Biochemist: The target is the phosphocarrier protein HPr from Bacillota: MTQRTVTIKTSLDARQAAYFVQTASKFNSEIQVSVEDKKINAKSIMGTIALNMKEGQTATIFADGADEALAVEELAAVLC

The starting binder is a nanobody: QVQLQESGGGLVQAGGSLRLSCTYSGQLDELVIIGWFRQAPGKERETVATILVSYGLSQYADAVKGRFTISRDNAKDTVYLEMNSLKPEDTAVYYCASLRAENGEMRPSNWGQGTQVTVSS

This is the structural model for those sequences.
């Protein structure tokens, strides 16, 4: 398992939330994102919207699987 | 203020098809998700399919992947659930709902009466 913490650069609109979920869905790893003690499945559009990610918040991306390192790197790049 | 009405349920033979409609009124926010849910007797309501209406991204429960398709027609203010290759275990009352983020969770605004889908063997 690996994780990476980033500061969210831009609040997610519908297009960016969809892109985040689609990017997460490309990986075999289990992936979660935590913001303000709320943790959700990054491959879930409902979970991702529910986090309500805003500019300036801190997000932590957790990935566990064979492609975990690439997963955290690519998802961090979507958020920052 | 968003109101949703389900229709299109009925009795169908196993292997058959049905299309459910969810007609909505009122203005949808950019981040609104409309979902189809189902509840079989004695079971908890479960998510079947969701769509991020403004973008069109759809997601499905594993049990229905490849058989069900959620789609939108924004000109008719309608979300559809096309159900193919129906099985007796798909028998349930089907509901549509709009979902919005509230306190870090997605919560349905209101549940309607639903539409019954019965799949006979």
């Amino acid at each position: 398992m690996t994780q990476r913490t980033v500061t969210i650069k831009t609040s997610l609109d519908a297009r960016q939330a969809a892109y985040f979920v689609q990017t997460a869905s490309k990986f075999n790893s289990e992936i979660q994102v935590s913001v303000e003690d709320k943790k959700i499945n990054a491959k879930s559009i409902m979970g991702t919207i529910a986090l309500n990610m805003k500019e300036g918040q801190t997000a932590t991306i957790f990935a566990d699987g064979a492609d975990e390192a690439l997963a955290v790197e690519e998802l961090a790049a979507v958020l920052c | 203020q968003v109101q949703l009405q389900e229709s299109g349920g009925g009795l169908v033979q196993a292997g058959g098809s049905l299309r459910l409609s969810c007609t909505y009124s009122g203005q949808l926010d950019e981040l609104v998700i409309i979902g189809w849910f189902r509840q079989a007797p004695g079971k908890e309501r479960e998510t079947v399919a969701t769509i991020l209406v403004s973008y069109g991204l759809s997601q499905y429960a594993d049990a229905v992947k490849g058989r069900f398709t959620i789609s939108r027609d924004n000109a008719k203010d309608t979300v559809y659930l096309e159900m193919n290759s129906l099985k007796p275990e798909d028998t349930a009352v089907y509901y549509c709902a709009s979902l919005r983020a509230e306190n870090g969770e997605m919560r349905p605004s209101n549940w309607g009466q639903g539409t019954q889908v019965t799949v006979s063997s």

Where do they meet?

Structural biologist: Mainly on the target's helices, at Ala14, Arg15, Ala18, Val21, Gln22, Ile45, Met46, Ile49 and Ala50, with loop residues such as Asp13, Lys43 and Ser44 alongside. Numbering is sequential along each chain, without antibody conventions. Every structure and effect here comes from a computer model's assessment of the interface, and none is measured.

Biochemist: One candidate combines p.Ile33Lys and p.Leu52Ile. Binder Ile33, in CDR1, touches target Ile45, Met46 and Ile49, while binder Leu52, in CDR2, touches target Ala14 and Ile45. Does predicted binding exceed, match or fall short of the start?

Structural biologist: It falls far short, with no reliable pose. Burying lysine's charge against a greasy patch could be costly, but either substitution may be responsible.

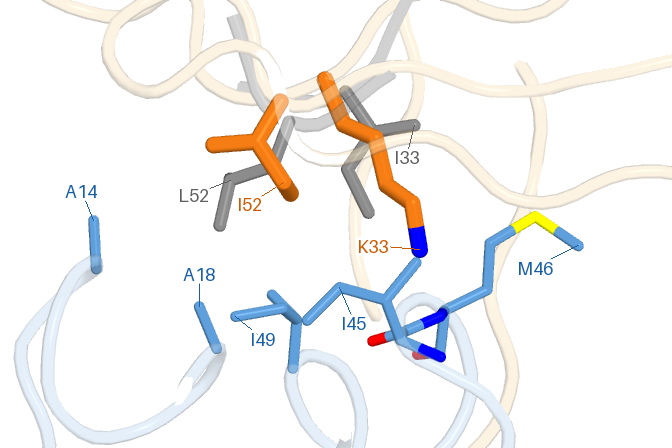
The p.Ile33Lys and p.Leu52Ile variant is overlaid on the earlier pose near target Ala14, Ile45, Met46 and Ile49, with old side chains gray, new ones orange and target residues blue. The close-ups each come from a single predicted structure, whose polar contacts are dashed; the text goes by what most predictions agree on, which may be fewer bonds.

Biochemist: Would p.Glu30Val with p.Leu52Met hurt the grip? In CDR1, binder Glu30 lies against target Ala14 and hydrogen-bonds to its backbone, close to the like charge of target Asp13.

Structural biologist: Yes, predicted binding weakens greatly, and the placement becomes uncertain. Valine removes the repulsion but has no side-chain hydrogen bond to offer, and the methionine may also contribute.

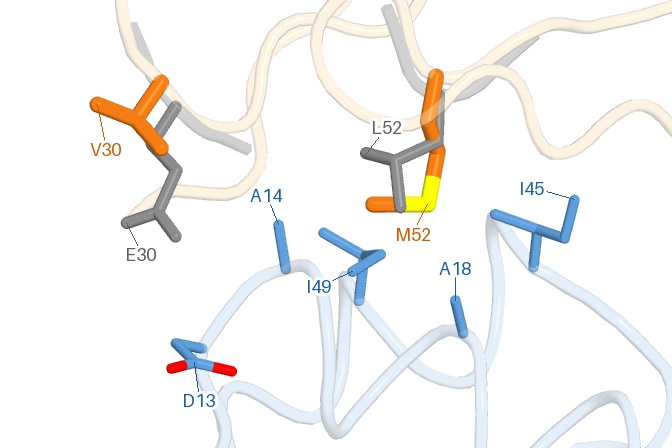
Binder p.Glu30Val and p.Leu52Met appear with target Asp13, Ala14 and Ile45.

Biochemist: Is p.Leu52Trp with p.Tyr55Met likely to be harmful? Binder Tyr55, in CDR2, rests on target Arg15 and Ala18.

Structural biologist: Yes, likely very harmful, as no convincing complex emerges. Tryptophan may be too bulky for the leucine's space, though the pairing leaves that open.

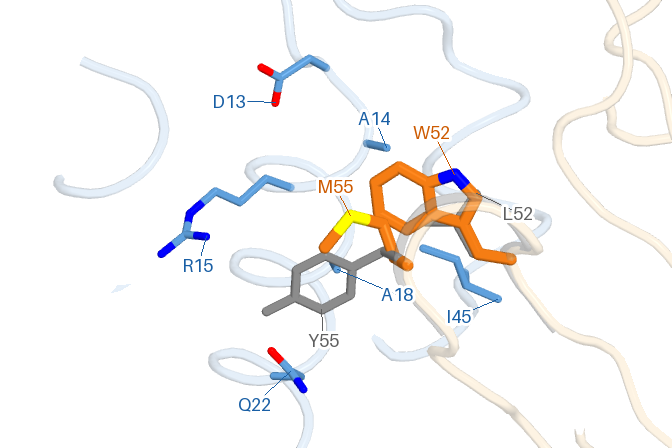
The p.Leu52Trp and p.Tyr55Met variant is overlaid on the earlier pose by target Ala14, Arg15, Ala18 and Ile45.

Biochemist: Would dropping p.Leu31Pro with p.Leu57Val mean missing a better binder? Binder Leu31, in CDR1, contacts target Asp13, Ala14 and Ile49. Binder Leu57, in CDR2, spans target Ala18, Val21, Gln22 and Ile45.

Structural biologist: No, predicted binding declines sharply, leaving no dependable pose. Both replacements have less reach, and proline also constrains the backbone, so either could loosen the packing.

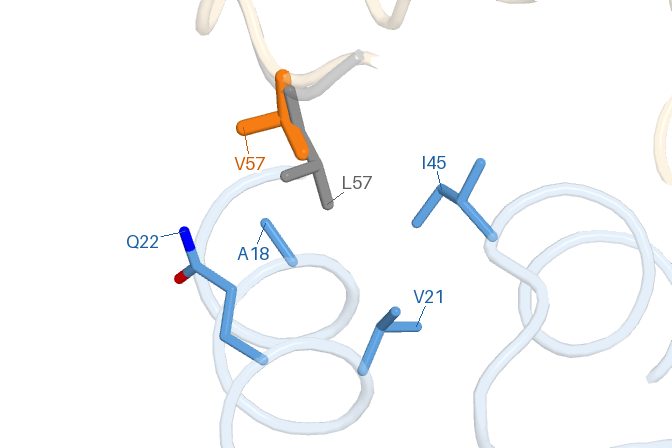
Binder p.Leu57Val is overlaid on the earlier pose beside target Ala18, Val21, Gln22 and Ile45.

Biochemist: How does p.Leu52Ile compare on its own, at that contact with target Ala14 and Ile45?

Structural biologist: It falls far short in the prediction, and the docking is unresolved. This substitution could therefore explain the earlier result with lysine by itself. Isoleucine matches leucine's size but branches nearer the backbone, which suggests shape matters here.

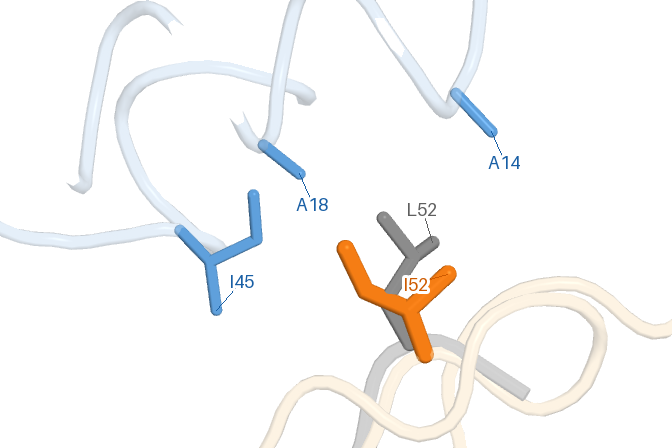
Binder p.Leu52Ile is overlaid on the earlier pose near target Ala14, Ala18 and Ile45.

Biochemist: Would p.Leu31Ile hurt, where the binder's leucine meets target Asp13, Ala14 and Ile49?

Structural biologist: Yes, expected binding is much weaker, with no trustworthy pose. Branching near the backbone may crowd the loop or steer the side chain away from the target.

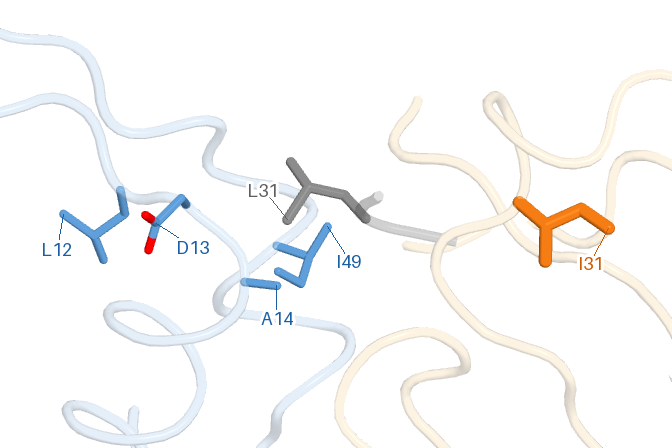
Binder p.Leu31Ile is overlaid on the earlier pose by target Asp13, Ala14 and Ile49.

Biochemist: Is p.Leu31Phe with p.Ala101Pro likely to be harmful? Binder Ala101, in CDR3, shares target Ile49 with binder Leu31.

Structural biologist: No, likely beneficial, and this becomes the best design so far. Both new residues keep their predecessors' partners. Binder Leu52 also reaches target Ile49, and binder Tyr55 gains a hydrogen bond to target Gln22. The ring may fill the space better and proline may steady CDR3, but their contributions can't be separated.

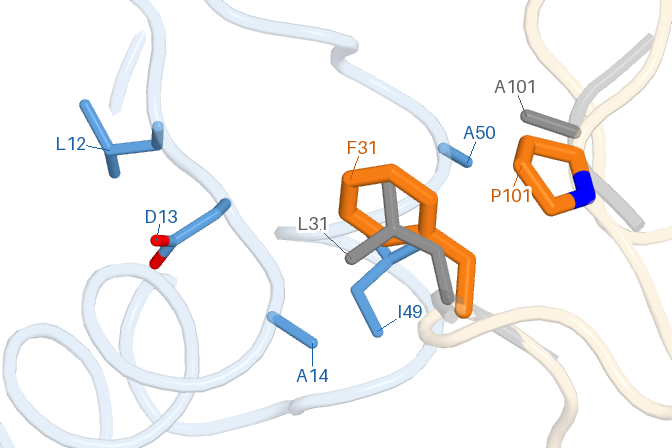
Binder p.Leu31Phe and p.Ala101Pro appear with target Asp13, Ala14 and Ile49.

Biochemist: Building on that pair, I'm tempted to skip p.Ser54Val, since binder Ser54 in CDR2 only grazes target Ala14. Would I miss an improvement?

Structural biologist: No, predicted binding declines. Valine makes no lasting target contact. The loop may prefer a small polar residue, but the contacts explain little.

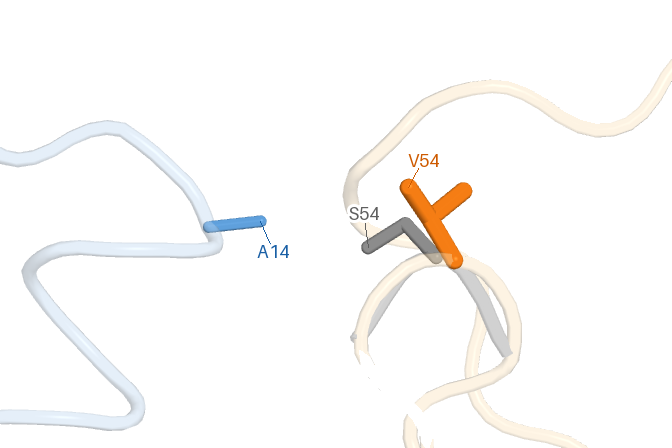
Binder p.Ser54Val is shown with target Ala14.

Biochemist: How does p.Gln59Val with p.Gly104Tyr compare? Binder Gln59, in CDR2, hydrogen-bonds to the backbone of target Lys43 and Ile45 and lies against Ser44 and Ile45. Binder Gly104, in CDR3, brushes target Lys38 and Ala50.

Structural biologist: Predicted binding falls far below the best design so far, without a credible pose. Valine cannot make glutamine's hydrogen bonds, although replacing the glycine could also matter.

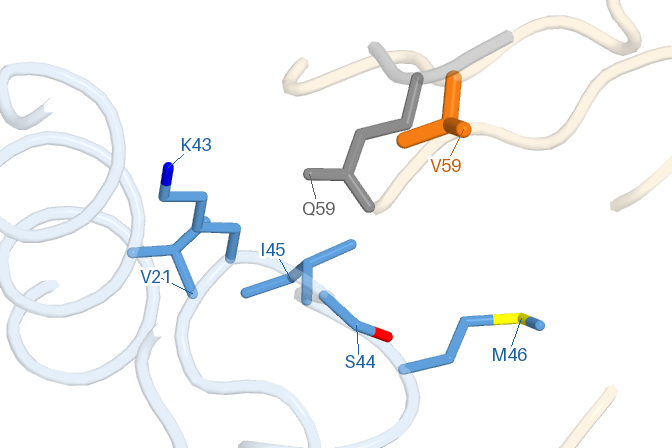
Binder p.Gln59Val is shown with target Lys43, Ser44 and Ile45.

Biochemist: Would p.Leu52Tyr with p.Gly104Arg hurt? Binder Leu52 now sits against target Ile45 and Ile49.

Structural biologist: Yes, modelled binding weakens greatly, and the orientation is uncertain. Tyrosine may crowd those isoleucines, or arginine may be repelled by target Lys38.

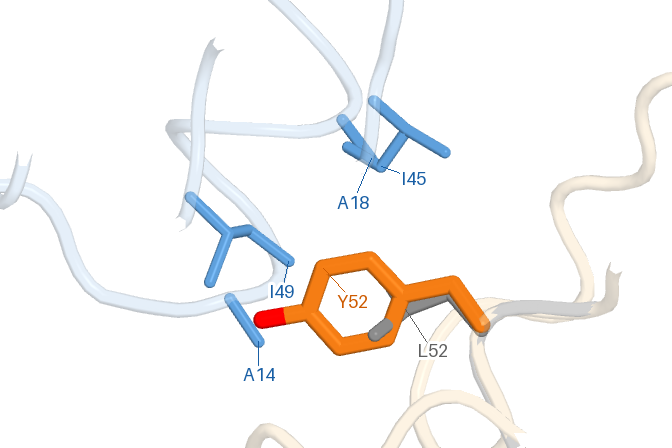
Binder p.Leu52Tyr is overlaid on the earlier pose near target Ile45 and Ile49.

Biochemist: Is p.Pro101Leu with p.Gly104Tyr likely to be harmful, given that binder Pro101 rests on target Ile49?

Structural biologist: Yes, likely very harmful, with no reliable docking. Proline and glycine both shape turns, so CDR3 may be distorted. Every candidate replacing binder Gly104 also changes something else, so its role remains unclear.

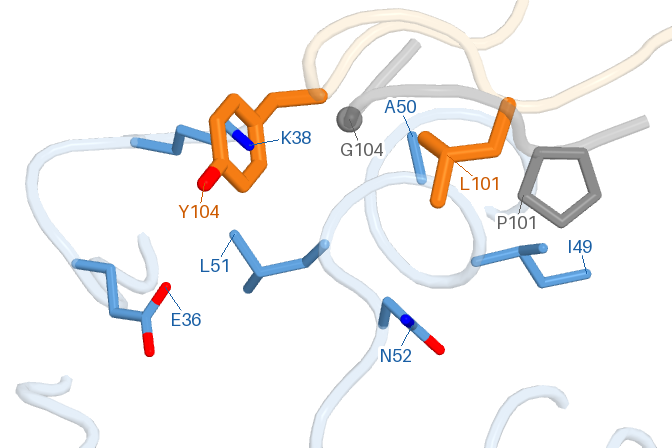
The p.Pro101Leu and p.Gly104Tyr variant is overlaid on the earlier pose by target Lys38, Ile49 and Ala50.

Biochemist: Would leaving out p.Ile33Asn with p.Tyr55Leu cost me a better binder? Binder Ile33 now touches target Ile45 and Met46. Binder Tyr55 lies on target Arg15 and Ala18 and hydrogen-bonds to Gln22.

Structural biologist: No, predicted binding drops steeply, and no clear pose remains. Polar asparagine probably suits that hydrophobic patch poorly, though the leucine's share is unknown.

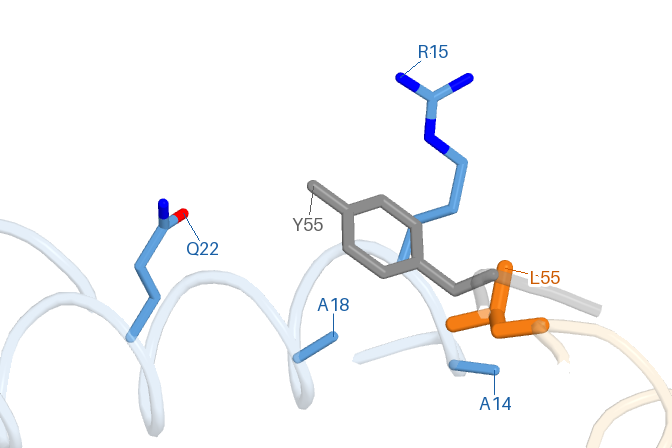
Binder p.Tyr55Leu is shown with target Arg15, Ala18 and Gln22.

Biochemist: Does p.Leu57Tyr retain, exceed or fall short of the best design so far? The binder's leucine still covers target Ala18, Val21, Gln22 and Ile45.

Structural biologist: Its predicted binding falls far short, with no convincing placement. A long, rigid ring probably fits badly where leucine nestles between the helices.

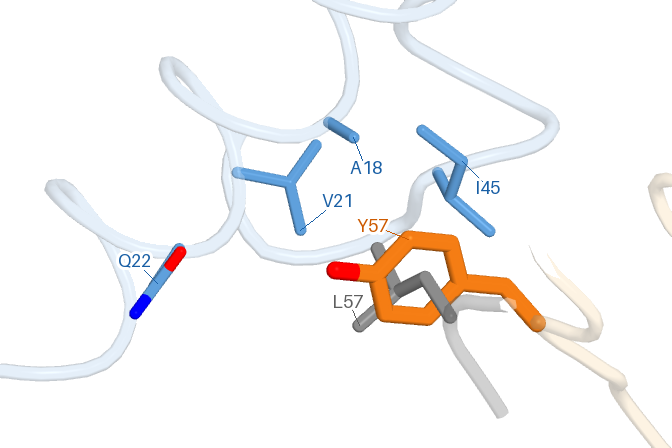
Binder p.Leu57Tyr appears with target Ala18, Val21, Gln22 and Ile45.

Biochemist: Would p.Pro101Tyr with p.Asn103Asp hurt? In CDR3, binder Pro101 contacts target Ile49, and binder Asn103 just skims target Lys38.

Structural biologist: Yes, predicted binding weakens. Tyrosine meets target Ala50 instead of Ile49, and aspartate makes no steady contact despite its charge complementing the lysine's. Binder Tyr55 also loses its hydrogen bond to target Gln22, suggesting a wider shift.

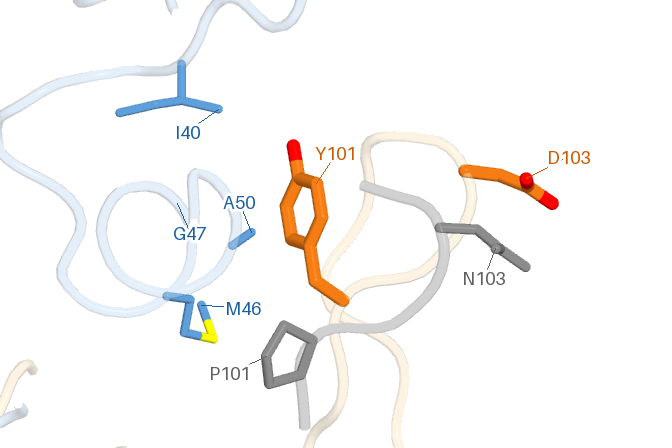
Binder p.Pro101Tyr and p.Asn103Asp appear near target Met46 and Ala50, with the old binder overlaid on the new pose.

Biochemist: Is p.Phe31Tyr with p.Leu57Thr likely to be harmful? Binder Phe31 contacts target Asp13, Ala14 and Ile49, and binder Leu57 keeps its place between the helices.

Structural biologist: Yes, likely very harmful, and the pose is unresolved. Each adds a hydroxyl to a largely nonpolar contact, and either might be costly to bury.

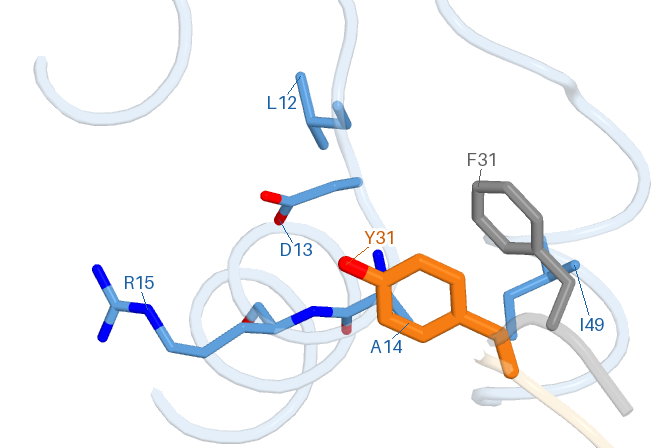
Binder p.Phe31Tyr is overlaid on the earlier pose near target Asp13, Ala14 and Ile49.

Biochemist: If I drop p.Leu52Lys with p.Leu57Met, do I miss a better binder? Both binder leucines touch target Ile45.

Structural biologist: No, expected binding declines sharply, with no dependable complex. Lysine brings charge into a hydrophobic cluster, and methionine may not reproduce leucine's shape.

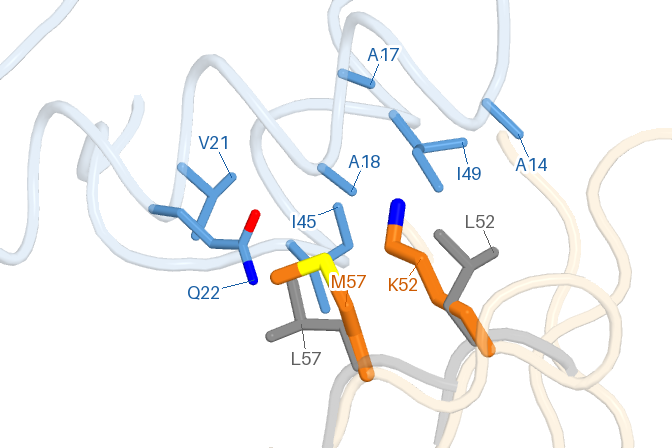
The p.Leu52Lys and p.Leu57Met variant is overlaid on the earlier pose by target Ala18, Val21, Ile45 and Ile49.

Biochemist: How does p.Pro108Ile compare? Binder Pro108, in CDR3, has no steady contact with the target.

Structural biologist: It exceeds the best design so far in predicted binding and replaces it. Isoleucine makes no steady contact either, and binder Ile33 loses touch with target Ile45. The contacts don't explain the gain, which may come from how CDR3 folds.

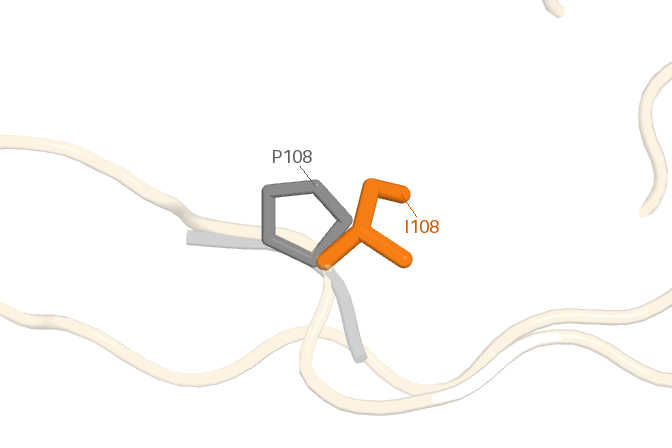
Binder p.Pro108Ile is shown, with no target residue close enough to draw.

Biochemist: On that background, would p.Tyr55Val with p.Ser109Thr hurt? Binder Tyr55 rests on target Arg15 and Ala18 and hydrogen-bonds to Gln22, while binder Ser109, in CDR3, makes no lasting target contact.

Structural biologist: No, predicted binding improves, and both are kept. Valine gives up the hydrogen bond but touches target Ala14 as well as Arg15 and Ala18, while binder Leu52 loses a contact with that Ala14. Threonine stays clear of the target. Compact valine may sit closer to the helix, though neither substitution is isolated.

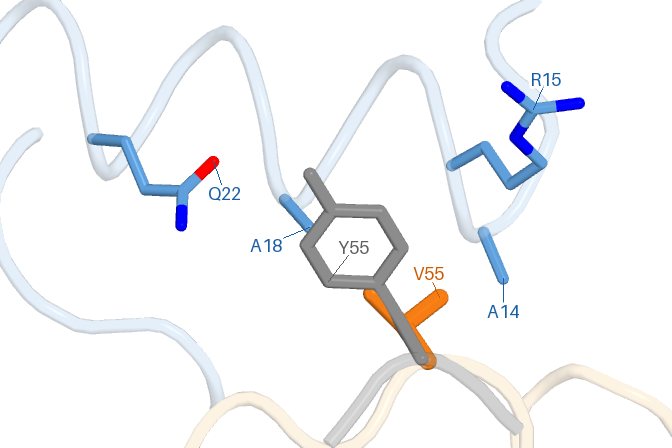
Binder p.Tyr55Val is shown with target Ala14, Arg15, Ala18 and Gln22.

Biochemist: Which design is best overall?

Structural biologist: The one carrying p.Leu31Phe, p.Tyr55Val, p.Ala101Pro, p.Pro108Ile and p.Ser109Thr, with a confidently modelled interface and far better predicted binding than the start: QVQLQESGGGLVQAGGSLRLSCTYSGQLDEFVIIGWFRQAPGKERETVATILVSVGLSQYADAVKGRFTISRDNAKDTVYLEMNSLKPEDTAVYYCASLRPENGEMRITNWGQGTQVTVSS

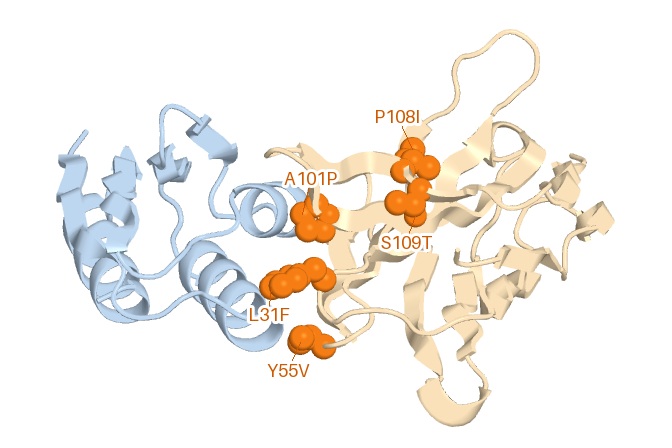
The whole final complex shows the target in pale blue and the binder in pale orange, with side chains that differ from the start as orange spheres.

Biochemist: What does this target want from a binder?

Structural biologist: The predictions favor closely fitted hydrophobic side chains. Binder Leu52 and Leu57 cover target Ile45 and its neighbors, and every candidate replacing either fares far worse. Binder Phe31 and Pro101 meet target Ile49, and binder Val55 lies against target Ala14, Arg15 and Ala18. Binder Ile33, Thr50 and Met106 surround target Met46, though Thr50 and Met106 are never varied.

At the edges, they favor keeping binder Glu30 and Gln59, which hydrogen-bond to the target's backbone, along with small Ser54. Away from the interface, they favor binder Ile108.

The clearest things to avoid in the binder are isoleucine at 31 or 52, tyrosine at 57 and valine at 54. Charged or polar replacements in the hydrophobic center and large residues at binder 104 also look unfavorable, though that evidence comes only from paired substitutions.